# Changing a nanobody against a Blumeria BRCT domain-containing protein

The starting design was a 125-residue nanobody, modelled against a BRCT domain-containing protein from Blumeria. All structures and shifts in binding described here came from computation, not from experiment.

Target sequence: MSVYIDNDETDKLQADGWRLLMIGVKQEGDIEQNTAKAKKFVEQAGGRVARDVSAIKGFYALFPPNKPDADHVSLFCESAGDVLEFAEEDSVVHTQQ

Starting nanobody: QVQLQESGGGLVQPGGSLRLSCAASGLTSSIRLMGWFRQAPGKEREFVAMISRLGLRTDYADSVKGRFTISRDNGKNTVYLQMDSLKPEDTAVYYCAASRTWYLTARSPSQYDSWGQGTQVTVSS

Structure prediction before any mutation:
Amino acid sequence: MSVYIDNDETDKLQADGWRLLMIGVKQEGDIEQNTAKAKKFVEQAGGRVARDVSAIKGFYALFPPNKPDADHVSLFCESAGDVLEFAEEDSVVHTQQ
Amino acid sequence: QVQLQESGGGLVQPGGSLRLSCAASGLTSSIRLMGWFRQAPGKEREFVAMISRLGLRTDYADSVKGRFTISRDNGKNTVYLQMDSLKPEDTAVYYCAASRTWYLTARSPSQYDSWGQGTQVTVSS
Repeated sequence: MSVYIDNDETDKLQADGWRLLMIGVKQEGDIEQNTAKAKKFVEQAGGRVARDVSAIKGFYALFPPNKPDADHVSLFCESAGDVLEFAEEDSVVHTQQ
Repeated sequence: QVQLQESGGGLVQPGGSLRLSCAASGLTSSIRLMGWFRQAPGKEREFVAMISRLGLRTDYADSVKGRFTISRDNGKNTVYLQMDSLKPEDTAVYYCAASRTWYLTARSPSQYDSWGQGTQVTVSS
């Protein structure tokens, strides 16, 4: 089930070690369909879809912390097929200064 | 930080083969893509090949398709470039590169944030 999460839940998940990604979808073809497919891949890789970002025609998503035998972010990126343009991990968050 | 060290370059005759290796160390869990670029004297650094972290995605410059094969060792942070049917125009310094950002198409040097020192490949009779 695709469920958007708000900024407060995003902050809580990041504090628990979840990784925030900014995801740009492929701009050629049907952008809405590419976005829907990308969000489905997020959930299939164990992630959670966060908010849309109109400036990049994409969205944020969060992925569980890596385990020795599980790289959720790489699995998402490489399994999303041809619908992603890029995926960039956002390393600047409200966790530390 | 990610450190990259190339090896395997050398002198080879046309039609010959070489295998380049690139060992990554440091914060290697952040790497999403690794690639090979090359630069001949007086030319810009050009894309050769790319492989994603899990190996599910690869890409090649048209000039090397069918002759070069990029691969990676699942048990190590090492990427290989098998270069077969080498030609004099393949002569260049070959650079390993890594990116923390995943891109669908990753052929630009500006998309890579870590670089090795390079290894010379010379194809000459």

Residues are numbered sequentially along each chain, not by an antibody scheme.

The nanobody sat across a helix and a neighbouring strand of the target. Its CDR2 loop wrapped around the helix's E78, making hydrogen bonds through the S52 side chain and the backbone of residues 53 to 57. CDR3 ran along the strand, pairing backbone to backbone with the target's E85 and A87. In CDR1, R32 reached the target's D71, V73 and S74.

## Step 1: L104V

The binder's L104, in CDR3, rested against the target's K26, L84 and E85 and shared a backbone hydrogen bond with E85. Placed in the starting design, L104V shifted predicted binding unfavorably. Valine kept the backbone bond but lost touch with L84, probably because it is shorter. The change was dropped.

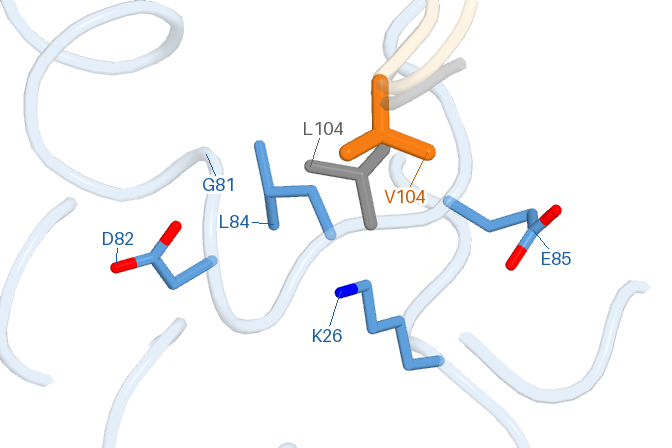
L104V beside the target's K26, L84 and E85, with the old side chain in gray, the new one in orange and target residues in blue. Throughout, dashed lines are the polar contacts of just the one model drawn; the text counts only contacts that most of the models share.

## Step 2: Y103S

The binder's Y103 lay against F86 on the target strand. When Y103S was introduced, predicted binding weakened. Serine only grazed E85, and the binder's neighbouring L104 stopped packing against that residue. A small polar group apparently could not replace contact between aromatic rings, so tyrosine stayed.

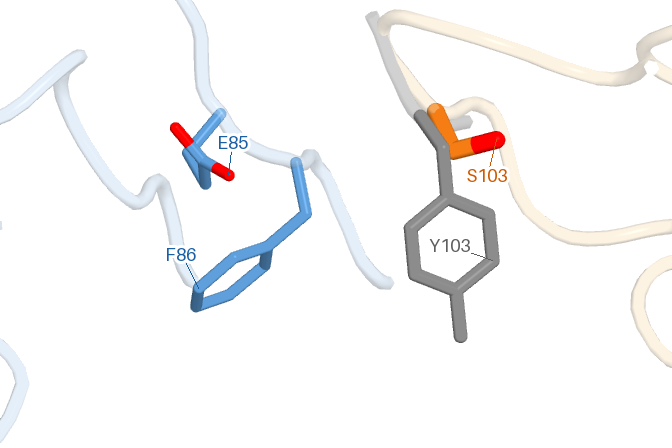
Y103S with the target's E85 and F86.

## Step 3: R57Y

In CDR2, R57 formed a salt bridge with the target's D82, hydrogen-bonded to the backbone of E78 and leaned on E78 and G81. The model said R57Y weakened the interface. Tyrosine merely brushed E78 and D82, and the binder's L54 lost contact with the target's L75. This acidic patch seemed to suit a positive charge, and R57 remained.

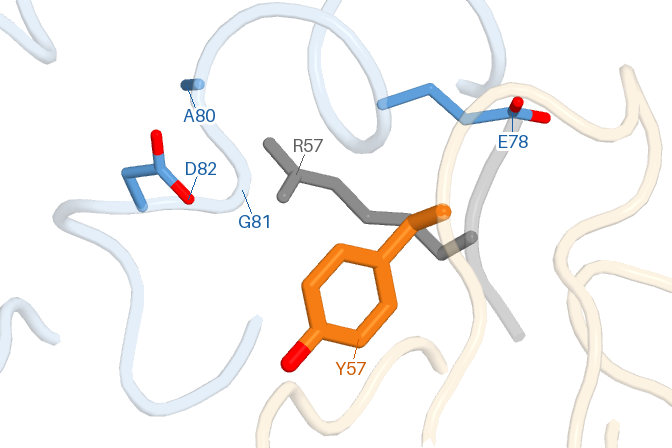
R57Y near the target's E78, G81 and D82.

## Step 4: G55K

The binder's G55 offered a backbone hydrogen bond to the target's E78. In silico, the G55K variant's affinity fell far below that of the best design so far. The model could not place it reliably, leaving no contacts to interpret. Glycine allows backbone angles that other residues resist, and the turn around E78 may depend on that freedom. Glycine was retained.

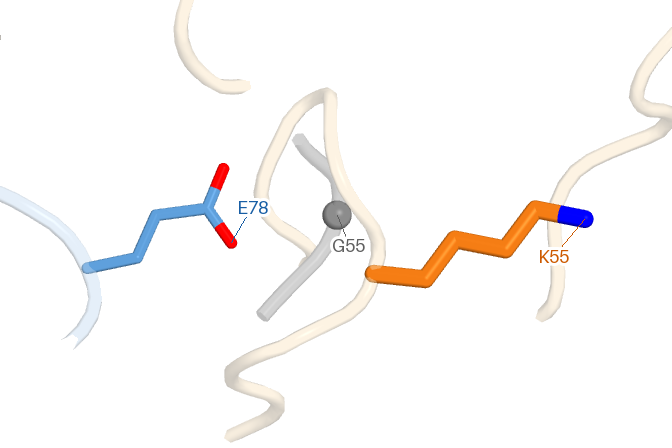
G55K and the target's E78.

## Step 5: S52R

The binder's S52 sat against the target's E78 and hydrogen-bonded to it. With S52R in place, the target was predicted to be engaged far less well, and the change was rejected. No trustworthy binding arrangement emerged. Although arginine complements glutamate in charge, it may have been too bulky for a loop already fitted closely around E78.

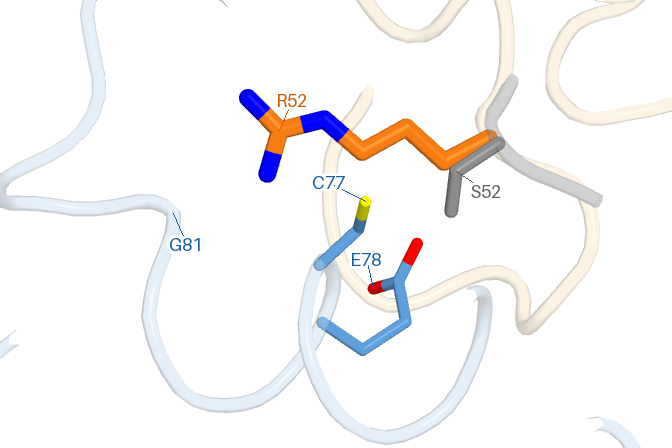
S52R with the target's C77, E78 and G81.

## Step 6: R57E

This change reversed the charge of the binder's R57, which touched the target's E78 and G81 and paired with D82. R57E shifted predicted binding very unfavorably, and its placement was uncertain. Repulsion from E78 and D82 would explain why an acid fared even worse than neutral tyrosine. Arginine again stayed.

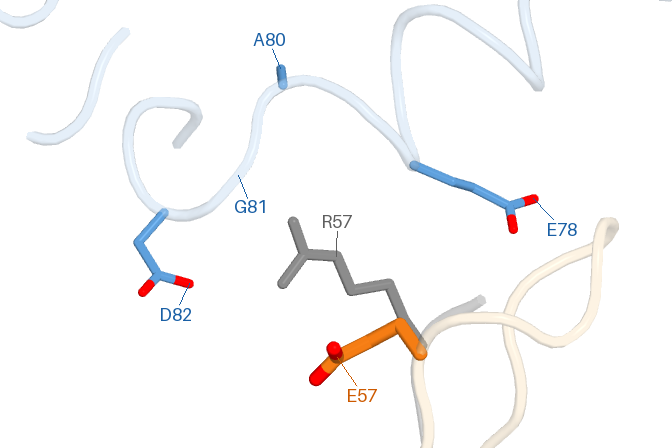
R57E laid onto the earlier design's pose, near the target's E78 and D82.

## Step 7: T101I

In CDR3, T101 packed against the target's E88. When T101I was introduced, predicted binding improved. Isoleucine touched the same residue, so the contacts alone did not explain the gain. It keeps threonine's branched shape while adding nonpolar surface, which may cover the carbon stem of E88 better. This variant became the best design so far.

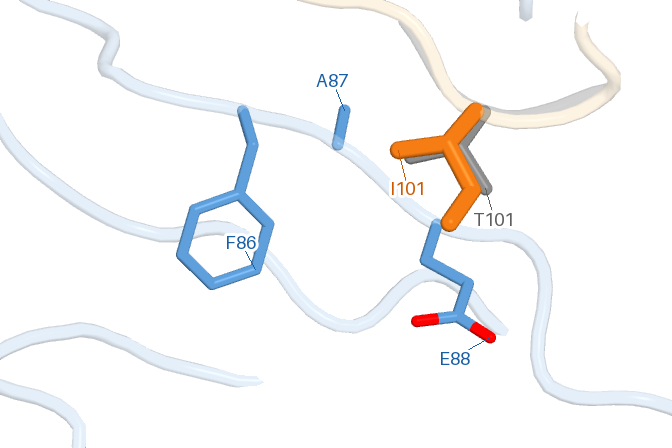
T101I beside the target's F86, A87 and E88.

## Step 8: L104R

In the design carrying T101I, the binder's L104 touched the target's K26 and D82 and kept its backbone bond with E85. The model said L104R strengthened the interface.

Arginine preserved that bond, added a salt bridge with E85 and a hydrogen bond to the backbone of L84, and lay against K26, L84 and E85. The binder's W102 also gained contact with the target's G81. These additions evidently outweighed the closeness of the positive K26, and L104R was carried forward.

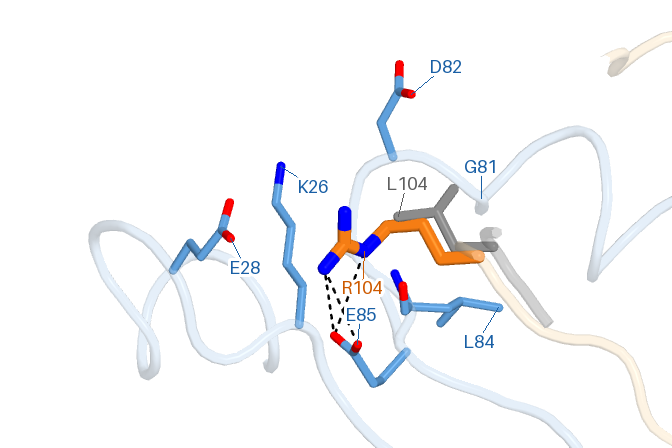
L104R among the target's K26, L84 and E85.

## Step 9: L56I

The binder's L56 touched the target's E78 and hydrogen-bonded to it through the backbone. In silico, the L56I variant's affinity declined relative to the best design so far. Both interactions survived, so the contacts offered no explanation. Branching nearer the backbone may have strained the turn. Leucine was kept.

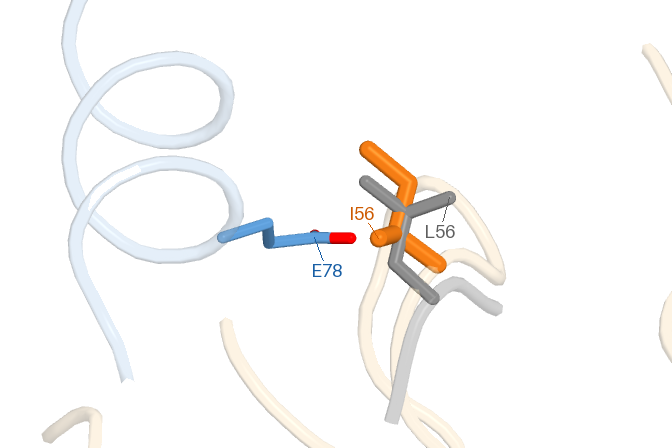
L56I against the target's E78.

## Step 10: S52N

Here the binder's S52, a hydrogen-bond partner of the target's E78, became asparagine. With S52N in place, the model engaged the target far worse, and the change was discarded. As with arginine, it found no dependable placement. Both replacements can donate hydrogen bonds, which suggests that serine's small size and exact geometry mattered.

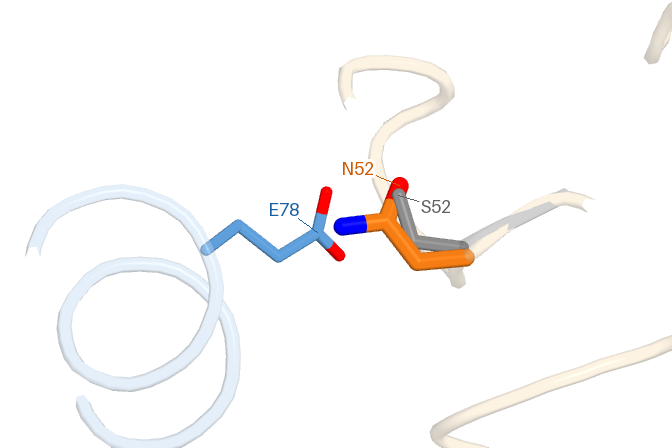
S52N laid onto the earlier design's pose, next to the target's E78.

## Step 11: W102F

The binder's W102 lay between helix and strand, against the target's C77, G81, L84 and F86, with a backbone bond to A87. Placed in the best design so far, W102F shifted predicted binding favorably.

Phenylalanine gave up F86 but kept the rest, while the binder's R104 gained contact with the target's G81 and D82. The smaller ring may have suited this nonpolar patch while letting the arginine settle closer to the helix. W102F joined T101I and L104R.

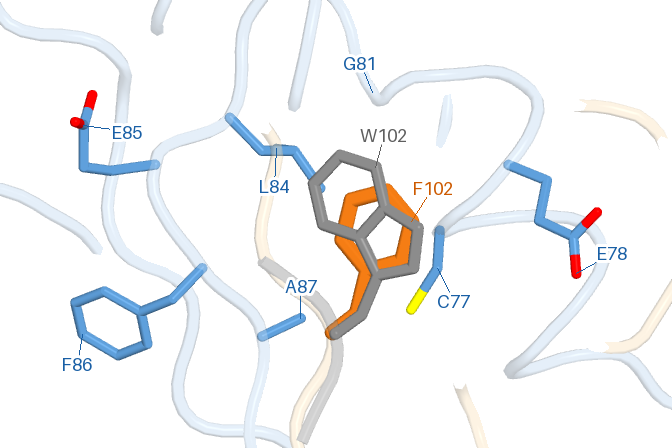
W102F with the target's C77, G81, L84, F86 and A87.

## Step 12: F102D

The binder's new F102 covered the target's C77, G81 and L84 and bonded to the backbone of A87. When F102D was introduced, predicted binding weakened sharply. The nanobody adopted a different pose, with aspartate hydrogen-bonding to the target's N7. Burying a charge on the original nonpolar patch was probably too costly. Phenylalanine stayed.

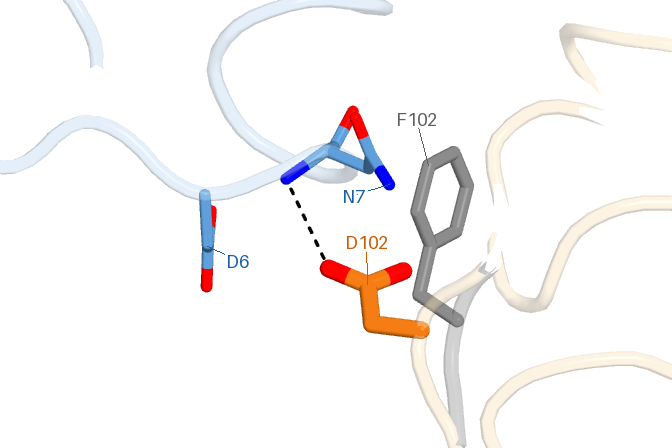
F102D near the target's D6 and N7, with the old binder laid onto the new pose.

## Step 13: L54G

In CDR2, L54 rested on the target's S74, L75 and E78 and made a backbone hydrogen bond to E78. The model said L54G greatly weakened the interface.

The pose shifted, and glycine's backbone bonded to the target's E85 instead. The binder's R32 lost its hydrogen bond to S74 and a salt bridge it had by then formed with E89, while the binder's S52 no longer packed against E78. Leucine probably held the loop on the helix, and it was retained.

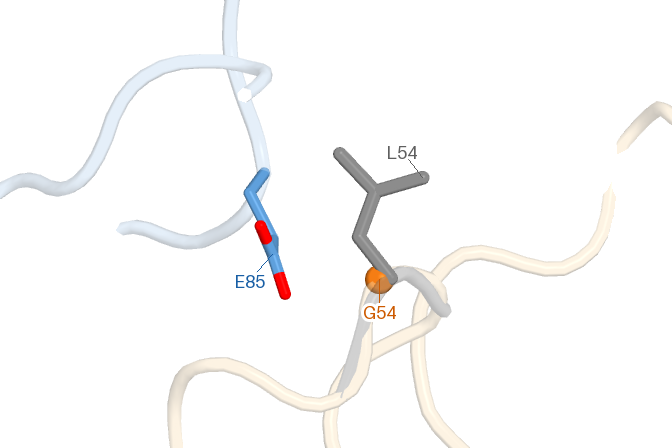
L54G and the target's E85, with the old binder laid onto the new pose.

## Step 14: R104K

The binder's R104 touched the target's K26, G81, D82 and L84, bonded to the backbones of L84 and E85, and formed a salt bridge with E85. In silico, the R104K variant's affinity declined.

Lysine kept the backbone pairing with E85 and stayed near the like-charged K26, but lost the salt bridge and the bond to L84. The binder's R32 also parted from the target's E89. Charge alone seemed insufficient without arginine's reach and broad hydrogen-bonding tip, so R104 remained.

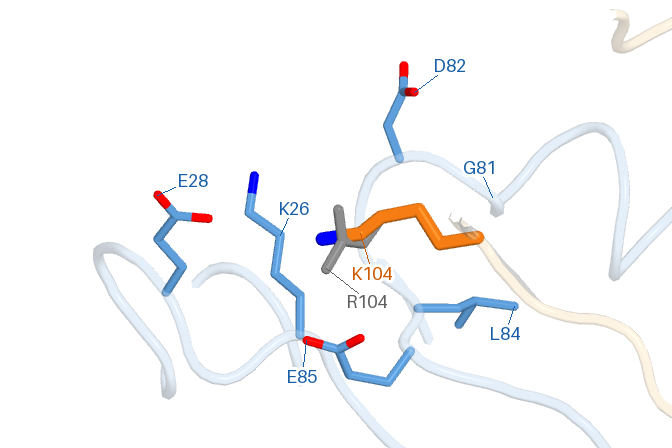
R104K among the target's K26, D82, L84 and E85.

## Step 15: R32L

In CDR1, R32 touched the target's V73, hydrogen-bonded to S74 and paired with E89, but sat near the like-charged R19. With R32L in place, the target was predicted to be engaged about as well as before. Leucine only skimmed V73, S74, C77 and A87. Relief from repulsion may have offset the lost polar bonds. With no clear gain, the change was not adopted.

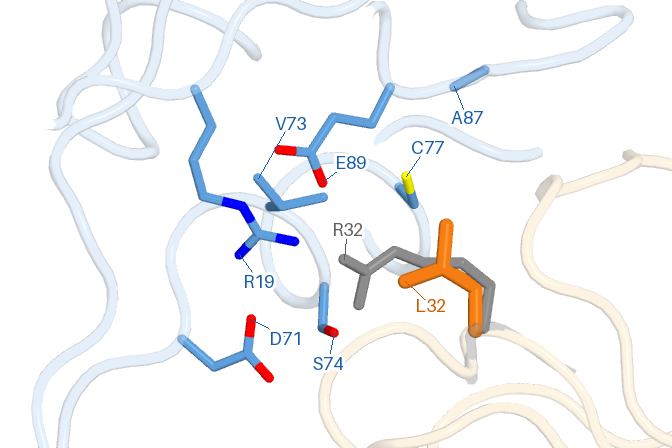
R32L near the target's R19, V73, S74 and E89.

## Step 16: I101N

The binder's I101 lay against the target's E88. I101N shifted predicted binding very unfavorably. Asparagine still touched E88, but the binder's R32 lost its salt bridge with E89, and its R104 withdrew from G81 and D82. Isoleucine, threonine and asparagine ranked in that order, suggesting that a branched, nonpolar side chain helped seat CDR3. Isoleucine was kept.

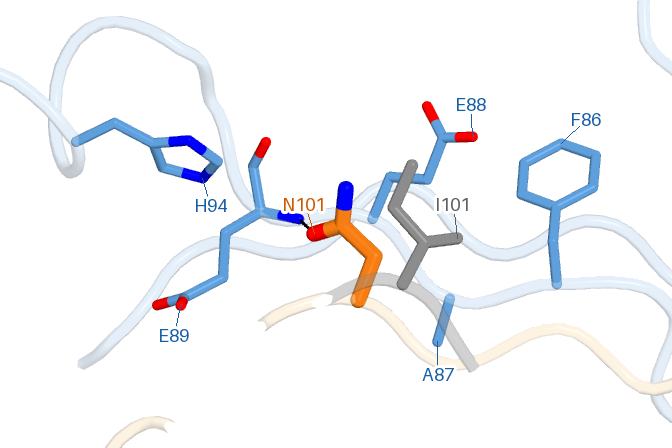
I101N beside the target's F86, E88 and E89.

## Step 17: R100K

The binder's R100, in CDR3, made no consistent contact with the target. When R100K was introduced, predicted binding was essentially unchanged. Lysine made no lasting contact either, as might be expected of a conservative swap outside the main interface. The change was not carried forward.

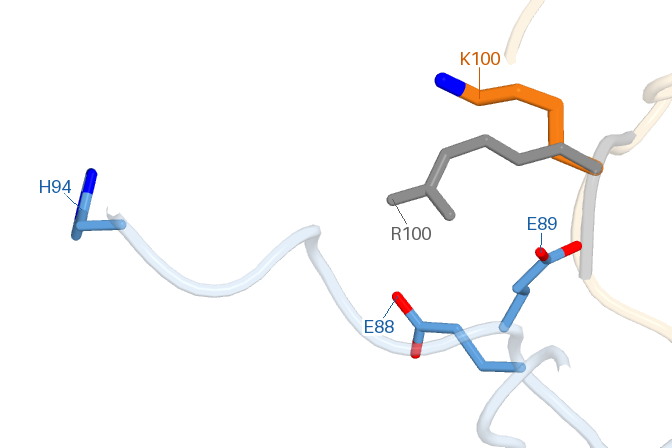
R100K with the target's E88, E89 and H94.

## The best design overall

The best design was T101I + W102F + L104R, with all its changes in CDR3. It was predicted to bind far better than the start, and the model was confident in its interface.

Final nanobody: QVQLQESGGGLVQPGGSLRLSCAASGLTSSIRLMGWFRQAPGKEREFVAMISRLGLRTDYADSVKGRFTISRDNGKNTVYLQMDSLKPEDTAVYYCAASRIFYRTARSPSQYDSWGQGTQVTVSS

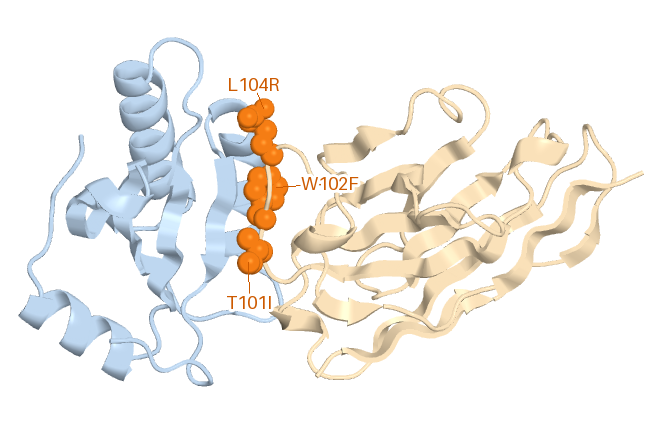
The whole final complex, with the target in pale blue, the binder in pale orange and the side chains of T101I, W102F and L104R as orange spheres.

## What this target wants from a binder

On the target's helix, the predictions favored a loop that cradles E78 with backbone hydrogen bonds. In this binder that meant a small serine at 52, glycine at 55 and leucines at 54 and 56, with arginine at 57 to meet the target's D82.

Along the strand, they favored backbone pairing with the target's E85 and A87. The binder did best with isoleucine at 101 against E88, phenylalanine at 102 over C77, G81 and L84, tyrosine at 103 against F86, and arginine at 104 reaching E85. Binder positions 32 and 100 tolerated the one replacement tried at each.

The predictions argued against larger residues at binder positions 52 and 55, isoleucine at 56, acids at 57 and 102, asparagine at 101, and shorter side chains at 54, 103 and 104.